Designing a minibinder against a rosid WAPL domain-containing protein

A tyrosine stands out at one edge of this site on a WAPL domain-containing protein from rosids, beside a helical surface of leucines, isoleucines and scattered glutamates. The binder has 94 residues and three helices. All structures and effects here are computed, and none has been confirmed by experiment.

Target: MIVEAYSALLLAFLSTESRSIRNAIRDYLPKRDLAILVPVLDRFVAFHTTLNMIPPETHKAVMEVIESCKLP

Starting binder: DLLFILLKVLEDIARELERERERDDDDDDAEEFSEEIEEFVSDAVSSIKEIRRAQKQQQQNGDGGPPLIYLLERFAKNVKRFIYFFFDRRVRRA

This is the structural model for those sequences.
């Protein structure tokens, strides 16, 4: 669970670096859909928010990355 | 199996960085930046492999094994540090 969440986080951040990296990640995903990362990331944020362990800057960056996964 | 996918993506990024380095041998600043990212990618690949190995040893021994939780925490710290660093650099370069 924790490893899966951080893997999703890193994948999501890498997908914002370039269109080339975004497409490479998409090709490895089951439906070529970055949105599959969103439920995992939502759970990660909820878990860390409950524990009050996320710095505000990190929380904002993670939320922005989650929104980017919803885009084509 | 997102951990496996991450491993493959990082390996692909390492190849792309190596190809870019061959094109731009002359640029010392680009070389230093590429080395830092390449080092992170290498460390992340090693960390993931270590976690997977510890998970297998934990199952075979029935023992907690040496510090799977510690490896996971280190991996999490490295991921957070790199994402923060990477995001900050993109903002500054734009």
């Amino acid at each position: 669970m924790i490893v899966e969440a951080y893997s999703a986080l890193l994948l999501a951040f890498l997908s914002t670096e370039s269109r080339s990296i975004r497409n490479a990640i998409r090709d490895y995903l089951p439906k070529r859909d970055l949105a599959i990362l969103v439920p995992v990331l939502d759970r990660f944020v909820a878990f860390h928010t409950t524990l009050n362990m996320i710095p505000p800057e990190t929380h904002k960056a993670v939320m922005e990355v989650i929104e980017s996964c919803k885009l084509p | 199996d997102l951990l496996f996918i991450l491993l493959k993506v990082l390996e692909d990024i390492a190849r792309e960085l190596e190809r870019e380095r061959e094109r731009d041998d002359d640029d010392d600043d680009a070389e230093e930046f590429s080395e830092e990212i390449e080092e992170f990618v290498s460390d992340a690949v090693s960390s993931i492999k270590e976690i997977r190995r510890a998970q297998k040893q934990q199952q075979q021994n029935g023992d907690g094994g040496p510090p799977l939780i510690y490896l996971l925490e280190r991996f999490a710290k490295n991921v957070k540090r790199f994402i923060y660093f990477f995001f900050d650099r993109r903002v500054r370069r734009a």

Every mutation is in the binder. Each mutant is built from and compared with the reference, the best design up to that point.

1. If Y84H+F87K were made, would predicted binding suffer? No, it would hold steady, so the reference stays. Binder Tyr84 rests against target Glu57, whereas histidine only grazes Glu57 and Thr58. Lys87 reaches target Ala61, where phenylalanine has no lasting contact. These small changes may offset each other.

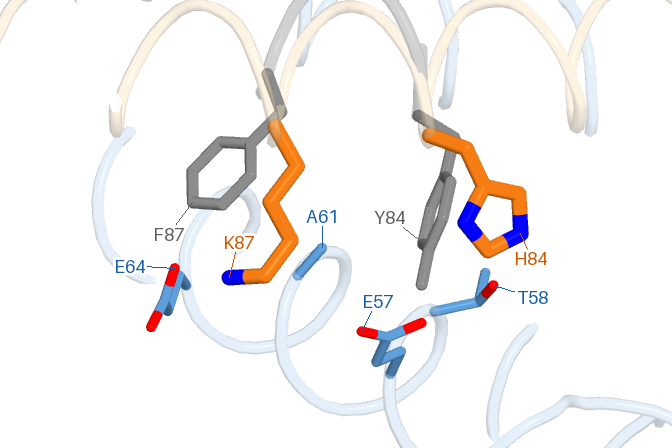
Y84H and F87K near target Glu57, Thr58 and Ala61, with old side chains gray, new ones orange and target residues blue. The close-ups each come from a single predicted structure, whose polar contacts are dashed; the discussion ignores those that don't recur across predictions.

2. What's the predicted binding outcome of L2F+A76I? An improvement, and this becomes the reference. Phe2 keeps leucine's contacts with target Glu4, Ala8 and Val40, adds Leu11 and Leu37, and forms a backbone hydrogen bond with Glu4. Ile76 adds target Ile2 to its Tyr6 contact. Either larger side chain could help by covering more nonpolar surface.

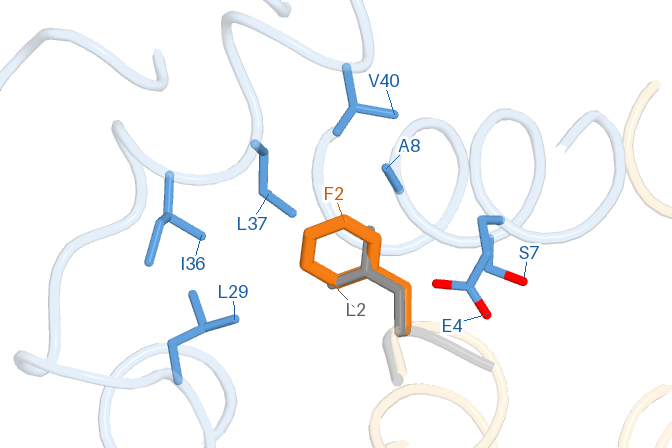
L2F among target Glu4, Ala8, Leu37 and Val40.

3. Which word describes the predicted binding consequence of I76Y+R93S? None, and the reference stands. Tyr76 adds target Val3 to isoleucine's contacts with Ile2 and Tyr6, while Ser93 gives up arginine's faint touch on target Glu17. The ring seems to fit without adding much.

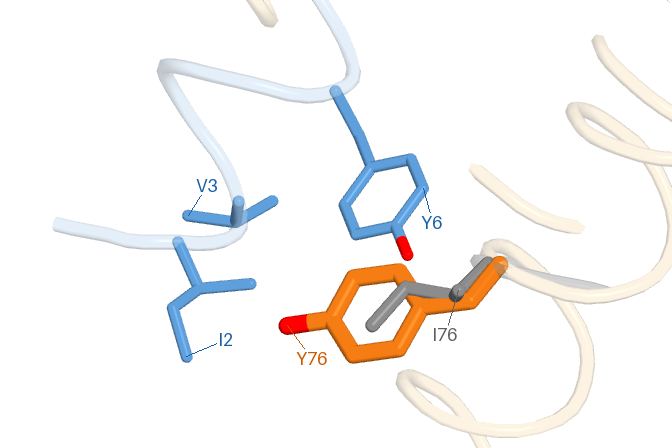
I76Y beside target Ile2, Val3 and Tyr6.

4. Would D1S+F33Y+K80E+F87I weaken predicted binding? No, binding is expected to improve, and all four carry forward. Ser1 removes a negative charge beside target Glu4. Tyr33 gains a hydrogen bond to target Glu17, which phenylalanine's side chain cannot make, and Glu80 gains one to target Tyr6. Ile87 keeps target Ala61 and trades Glu57 for Thr58. Better polar matching may explain the gain, though no mutation is isolated.

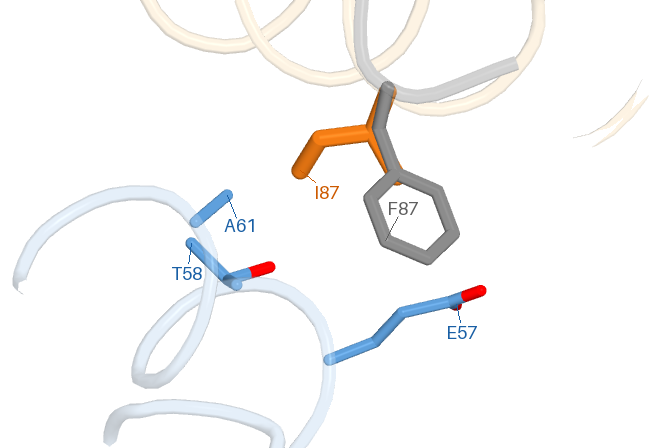
F87I beside target Glu57, Thr58 and Ala61.

5. What does V9K+D12F+I83G do to predicted binding? It causes a large reduction, and the mutant is dropped. Binder Val9 nestles among target Leu11, Ile25, Tyr28 and Leu29, Asp12 meets Tyr28, and Ile83 covers Leu9 and Phe13. The mutant cannot be placed reliably, perhaps because lysine brings charge into one oily patch while glycine uncovers another and loosens its helix.

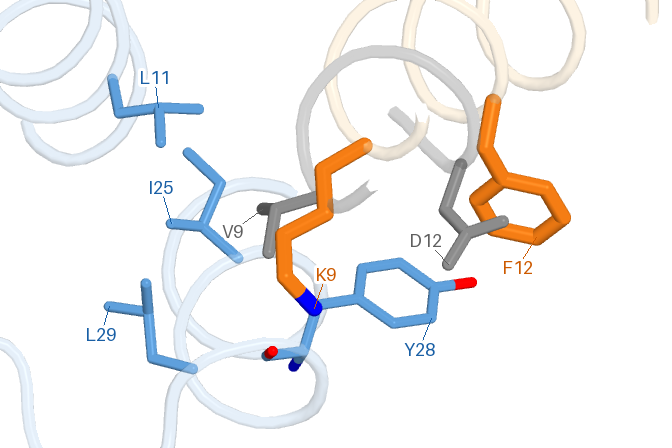
V9K and D12F near target Leu11, Ile25, Tyr28 and Leu29.

6. What is the predicted binding consequence of I5N+V9L+I13L? Decline, and a steep one, so the reference stays. Asn5 loses isoleucine's contact with target Pro30. Leu13 keeps target Ile25 but exchanges Ala24 and Tyr28 for Ile21. Leu9 meets the same residues as valine, so the contacts only partly explain the fall.

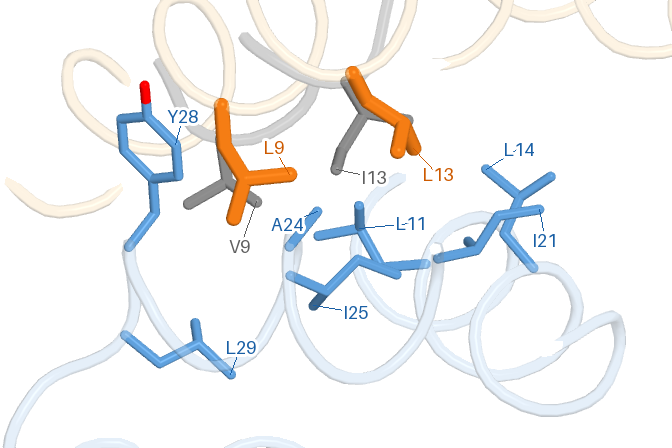
V9L and I13L facing target Leu11, Ile21, Ile25 and Tyr28.

7. If V9W+I13L+V41F were made, would predicted binding suffer? Yes, severely, and none is kept. In the reference, binder Val9 and Ile13 share target Ile25 and Tyr28, and binder Val41 touches target Leu14. No dependable arrangement emerges for the mutant. Replacing two valines with rings plausibly crowds the interface.

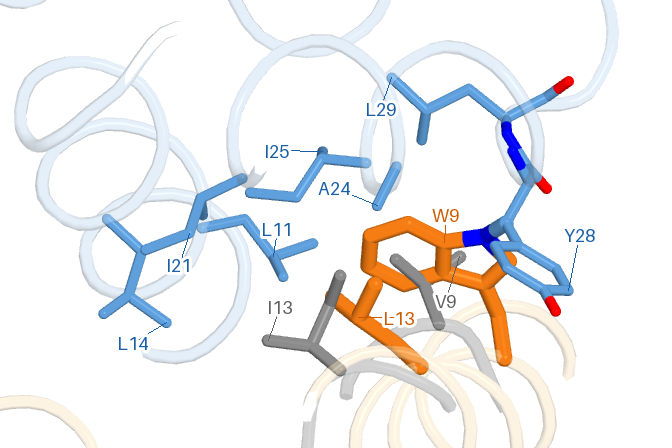
V9W and I13L near target Leu14, Ile25 and Tyr28.

8. What's the predicted binding outcome of V9I+D12N+F75L+V91P? A large reduction, leaving the reference in place. Ile9 loses target Leu29, and Leu75 loses phenylalanine's contacts with target Val3 and Tyr6, although Asn12 gains a hydrogen bond to the backbone of target Ala24. Pro91, like valine, stays off the target but may disturb its helix. Any of these could contribute.

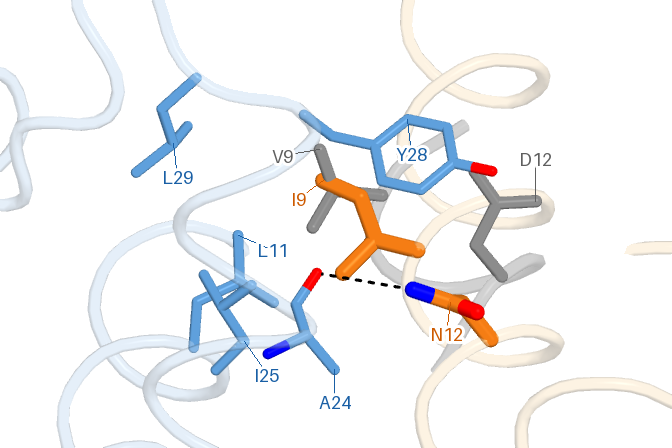
V9I and D12N beside target Ala24, Ile25, Tyr28 and Leu29.

9. What verdict sums up the predicted binding effect of E16K+E20Y+I76Y? None, so the reference holds. Lys16 swaps a glancing contact with target Tyr28 for a hydrogen bond to Ser20, which binder position 20 stops brushing. Tyr76 extends beyond target Tyr6 to Ile2 and Val3, bonding to the latter's backbone. Such hydrogen bonds may merely replace bonds to water.

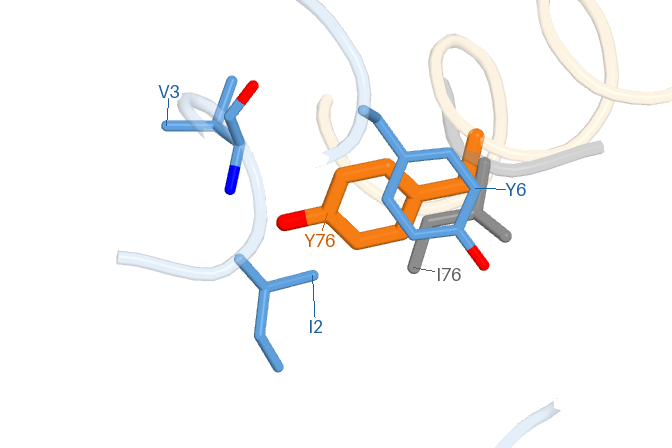
I76Y against target Ile2, Val3 and Tyr6.

10. Would predicted binding suffer from L17T+L72I? No, it would improve, giving a new reference. Ile72 settles against target Val3, which leucine only skims, and Thr17 gives up a marginal contact with target Ile21. Binder Val91 also reaches target Glu57. A snugger fit at Val3 is a possible cause.

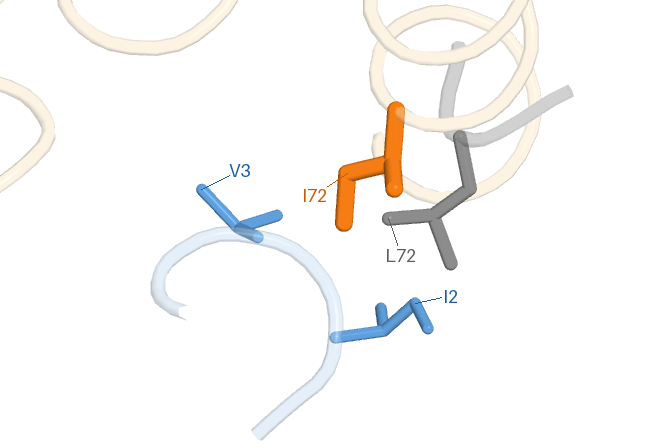
L72I next to target Ile2 and Val3.

11. How does A14L+V91K affect predicted binding? There is no meaningful shift, and neither is adopted. Binder position 14 stays clear of the target with either side chain. Lys91 turns valine's contact with target Glu57 into a salt bridge, which may be too exposed to count for much.

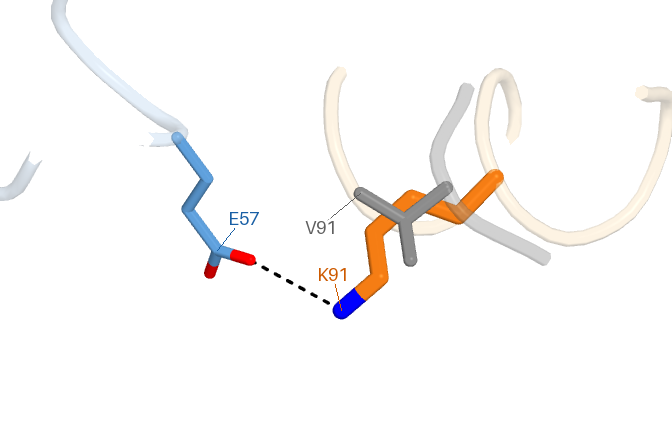
V91K beside target Glu57.

12. Which word fits the predicted binding consequence of F2M+I5H+F82H+F86E? Decline, a sharp one, and the reference remains. Binder Phe2 lies against target Ala8, Leu37 and Val40, Ile5 against Leu11 and Tyr28, Phe82 against Leu10, and Phe86 against Phe13, Leu14 and Glu17. The mutant has no trustworthy placement. Losing nonpolar cover probably hurts, and Glu86 could repel target Glu17.

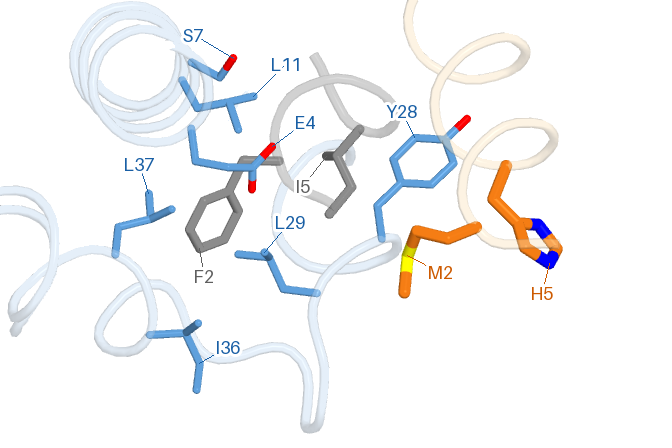
F2M and I5H near target Glu4, Leu11, Tyr28 and Leu37, with the mutant overlaid on the reference's position.

13. If V9A+E73A+R90K were made, would predicted binding suffer? Yes, so they are set aside. Ala9 keeps target Leu11 but loses Ile25 and Tyr28. Lys90 retains arginine's salt bridge to target Glu64 but not its hydrogen bond to Thr16, and position 73 touches the target in neither design. Binder Phe2 also slips off target Ala8 and Leu37. The cause cannot be pinned on one mutation.

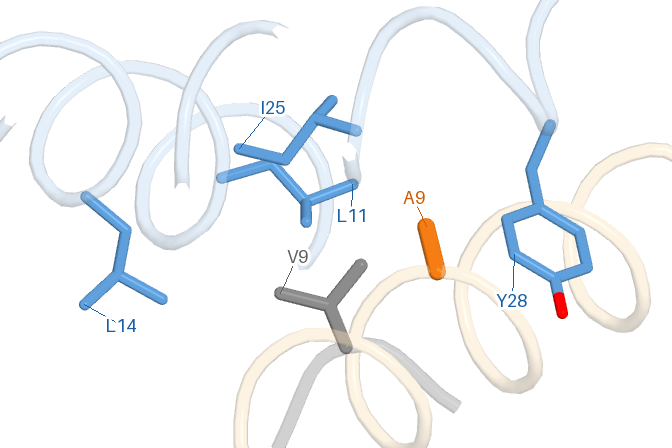
V9A facing target Leu11, Ile25 and Tyr28.

14. What's the predicted binding outcome of F2R+L3I+L6F+R90K? A large reduction, and the reference is unchanged. Arg2 forms a salt bridge with target Glu4 but loses Ala8 and Leu37. Ile3 loses a backbone hydrogen bond to Glu4, and Lys90 its bond to target Thr16. Phe6 spreads toward target Leu29 and Leu37, while the binder shifts and its Ile5 and Lys8 leave target Tyr28. The ring may be wedging the first helix out of place.

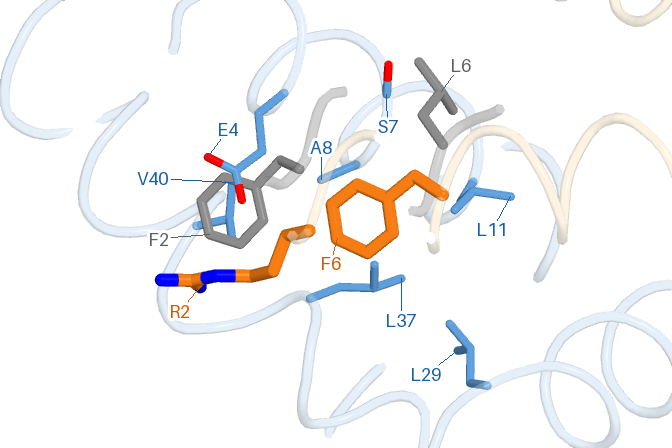
F2R and L6F near target Glu4, Leu11 and Leu37, with the reference overlaid on the mutant's position.

15. What follows for predicted binding from V9A+I13V+I37R? Improvement, and the mutant becomes the reference. Arg37 reaches target Leu14 and forms a salt bridge with Glu17, where isoleucine has no stable contact. The binder moves, Ala9 holds target Leu11 and Ile25 without Tyr28, and Val13 adds Ile25 to Leu14 and Ile21. Since V9A also appears in mutant 13, its value probably depends on the accompanying mutations.

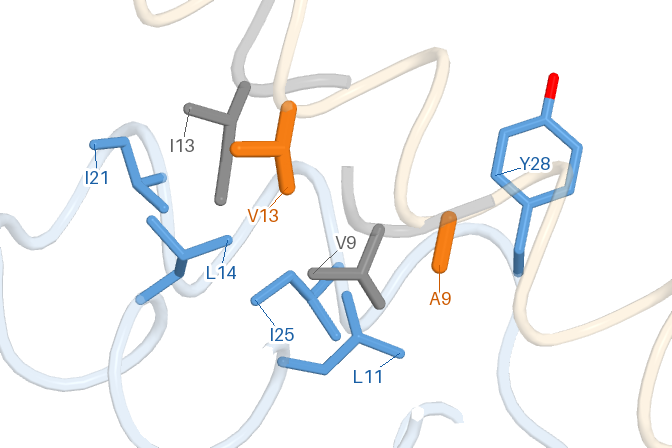
V9A and I13V near target Leu11, Leu14, Ile21 and Ile25, with the reference overlaid on the mutant's position.

16. Would R37N+I51Y+F82W harm predicted binding? Yes, greatly, so the reference is retained. Short, neutral Asn37 loses both target Leu14 and the Glu17 salt bridge. Tyr51 still meets target Val3, and Trp82 still meets Leu10 and Leu14, adding bulk without new partners. Losing arginine is a likely contributor, though crowding may matter too.

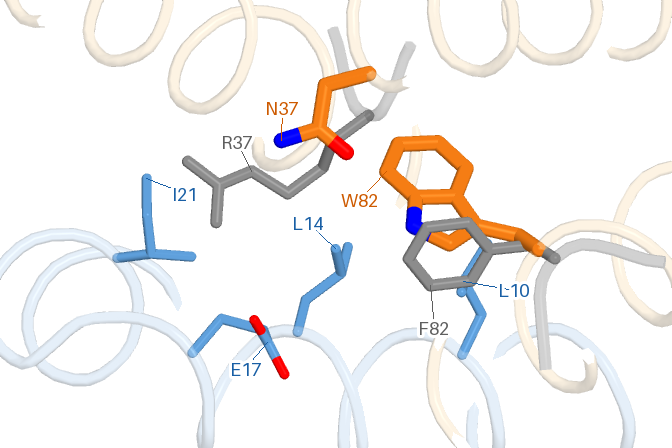
R37N and F82W around target Leu10, Leu14 and Glu17.

17. What does I51V+R81A+V91K mean for predicted binding? An improvement, and all three are kept. Val51 eases away from target Val3, position 81 remains off the target, and Lys91 gains a salt bridge to target Glu57. Binder Ile87 also reaches Glu57, while Glu80 leaves target Tyr6. That bridge brings no evident gain in mutant 11, so it is an uncertain explanation here.

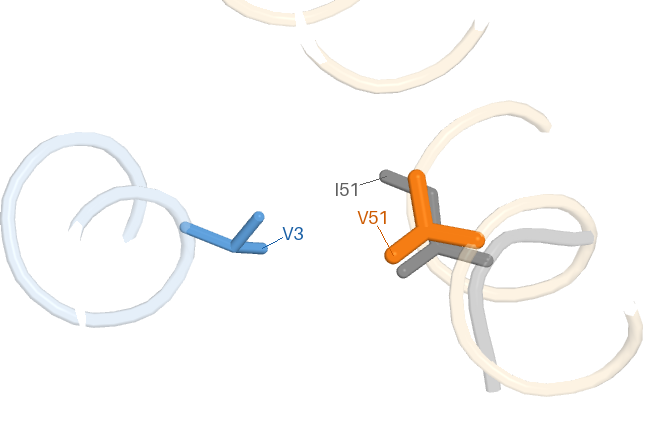
I51V beside target Val3.

18. Which word captures the predicted binding consequence of R52I+G64A+R90K? None, and the reference stays. Binder positions 52 and 64 are away from the target before and after. Lys90 pairs with target Glu64 where arginine pairs with Glu17, apparently an even exchange of salt bridges.

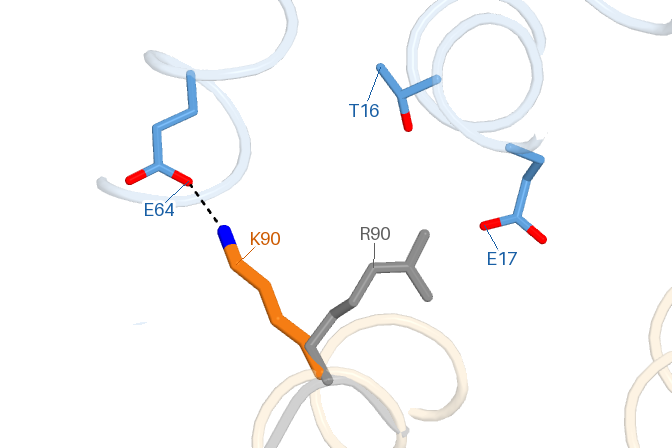
R90K near target Thr16, Glu17 and Glu64.

19. If E39D+V45I+Q58A were made, would predicted binding suffer? Yes, and they are discarded. None of these positions has a lasting target contact in either design. Binder Leu3 and Leu6 lose target Glu4 while Phe2 gains target Ala8 and Leu29, hinting at an indirect effect, but the contacts do not explain the decline.

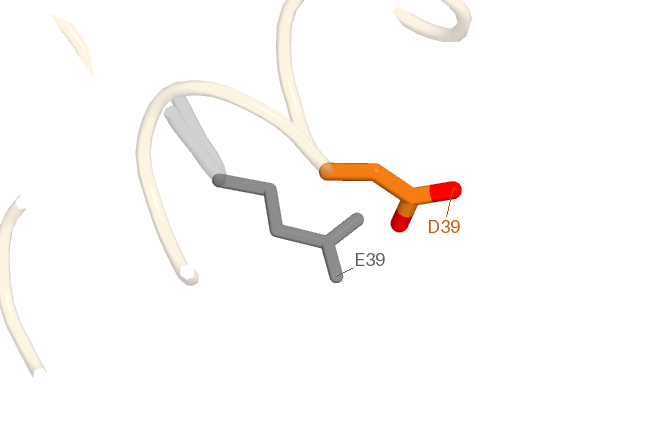
E39D, with no target residue close enough to be drawn.

The best design overall is mutant 17, predicted to bind far better than the starting binder, with a confidently modelled interface.

Final binder: SFLFILLKALEDVARETERERERDDDDDDAEEYSEEREEFVSDAVSSIKEVRRAQKQQQQNGDGGPPLIYLIERFIKNVEAFIYFFIDRRKRRA

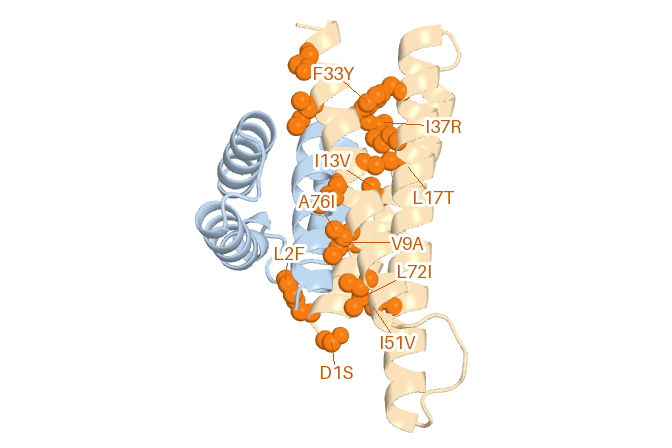
The final complex, with the target pale blue, the binder pale orange and side chains that differ from the start as orange spheres.

The predictions favor a nonpolar center built from well-fitted side chains. On the binder's first helix, Phe2 meets target Val40, Leu6 and Leu10 cover target Leu11, and the small Ala9 and Val13 face target Ile25. On the third, aliphatic Ile72, Ile76, Val79, Ile83 and Ile87 and aromatic Phe75, Phe82 and Phe86 cover target Val3, Tyr6, Leu10, Phe13 and Ala61.

Around that center, they favor hydrogen bond donors and positive charge facing the target's glutamates. Binder Tyr33, Arg37 and Arg90 converge on target Glu17, and binder Lys91 pairs with Glu57. Lysine appears acceptable at binder position 90, as does tyrosine at 76.

They disfavor combinations that enlarge binder positions 6, 9, 41 or 82, put polar residues at 2, 5, 82 or 86, or shorten Arg37 or Ile83. Because every mutant combines mutations, these are patterns more than rules for single positions, and extra contacts alone do not assure better predicted binding.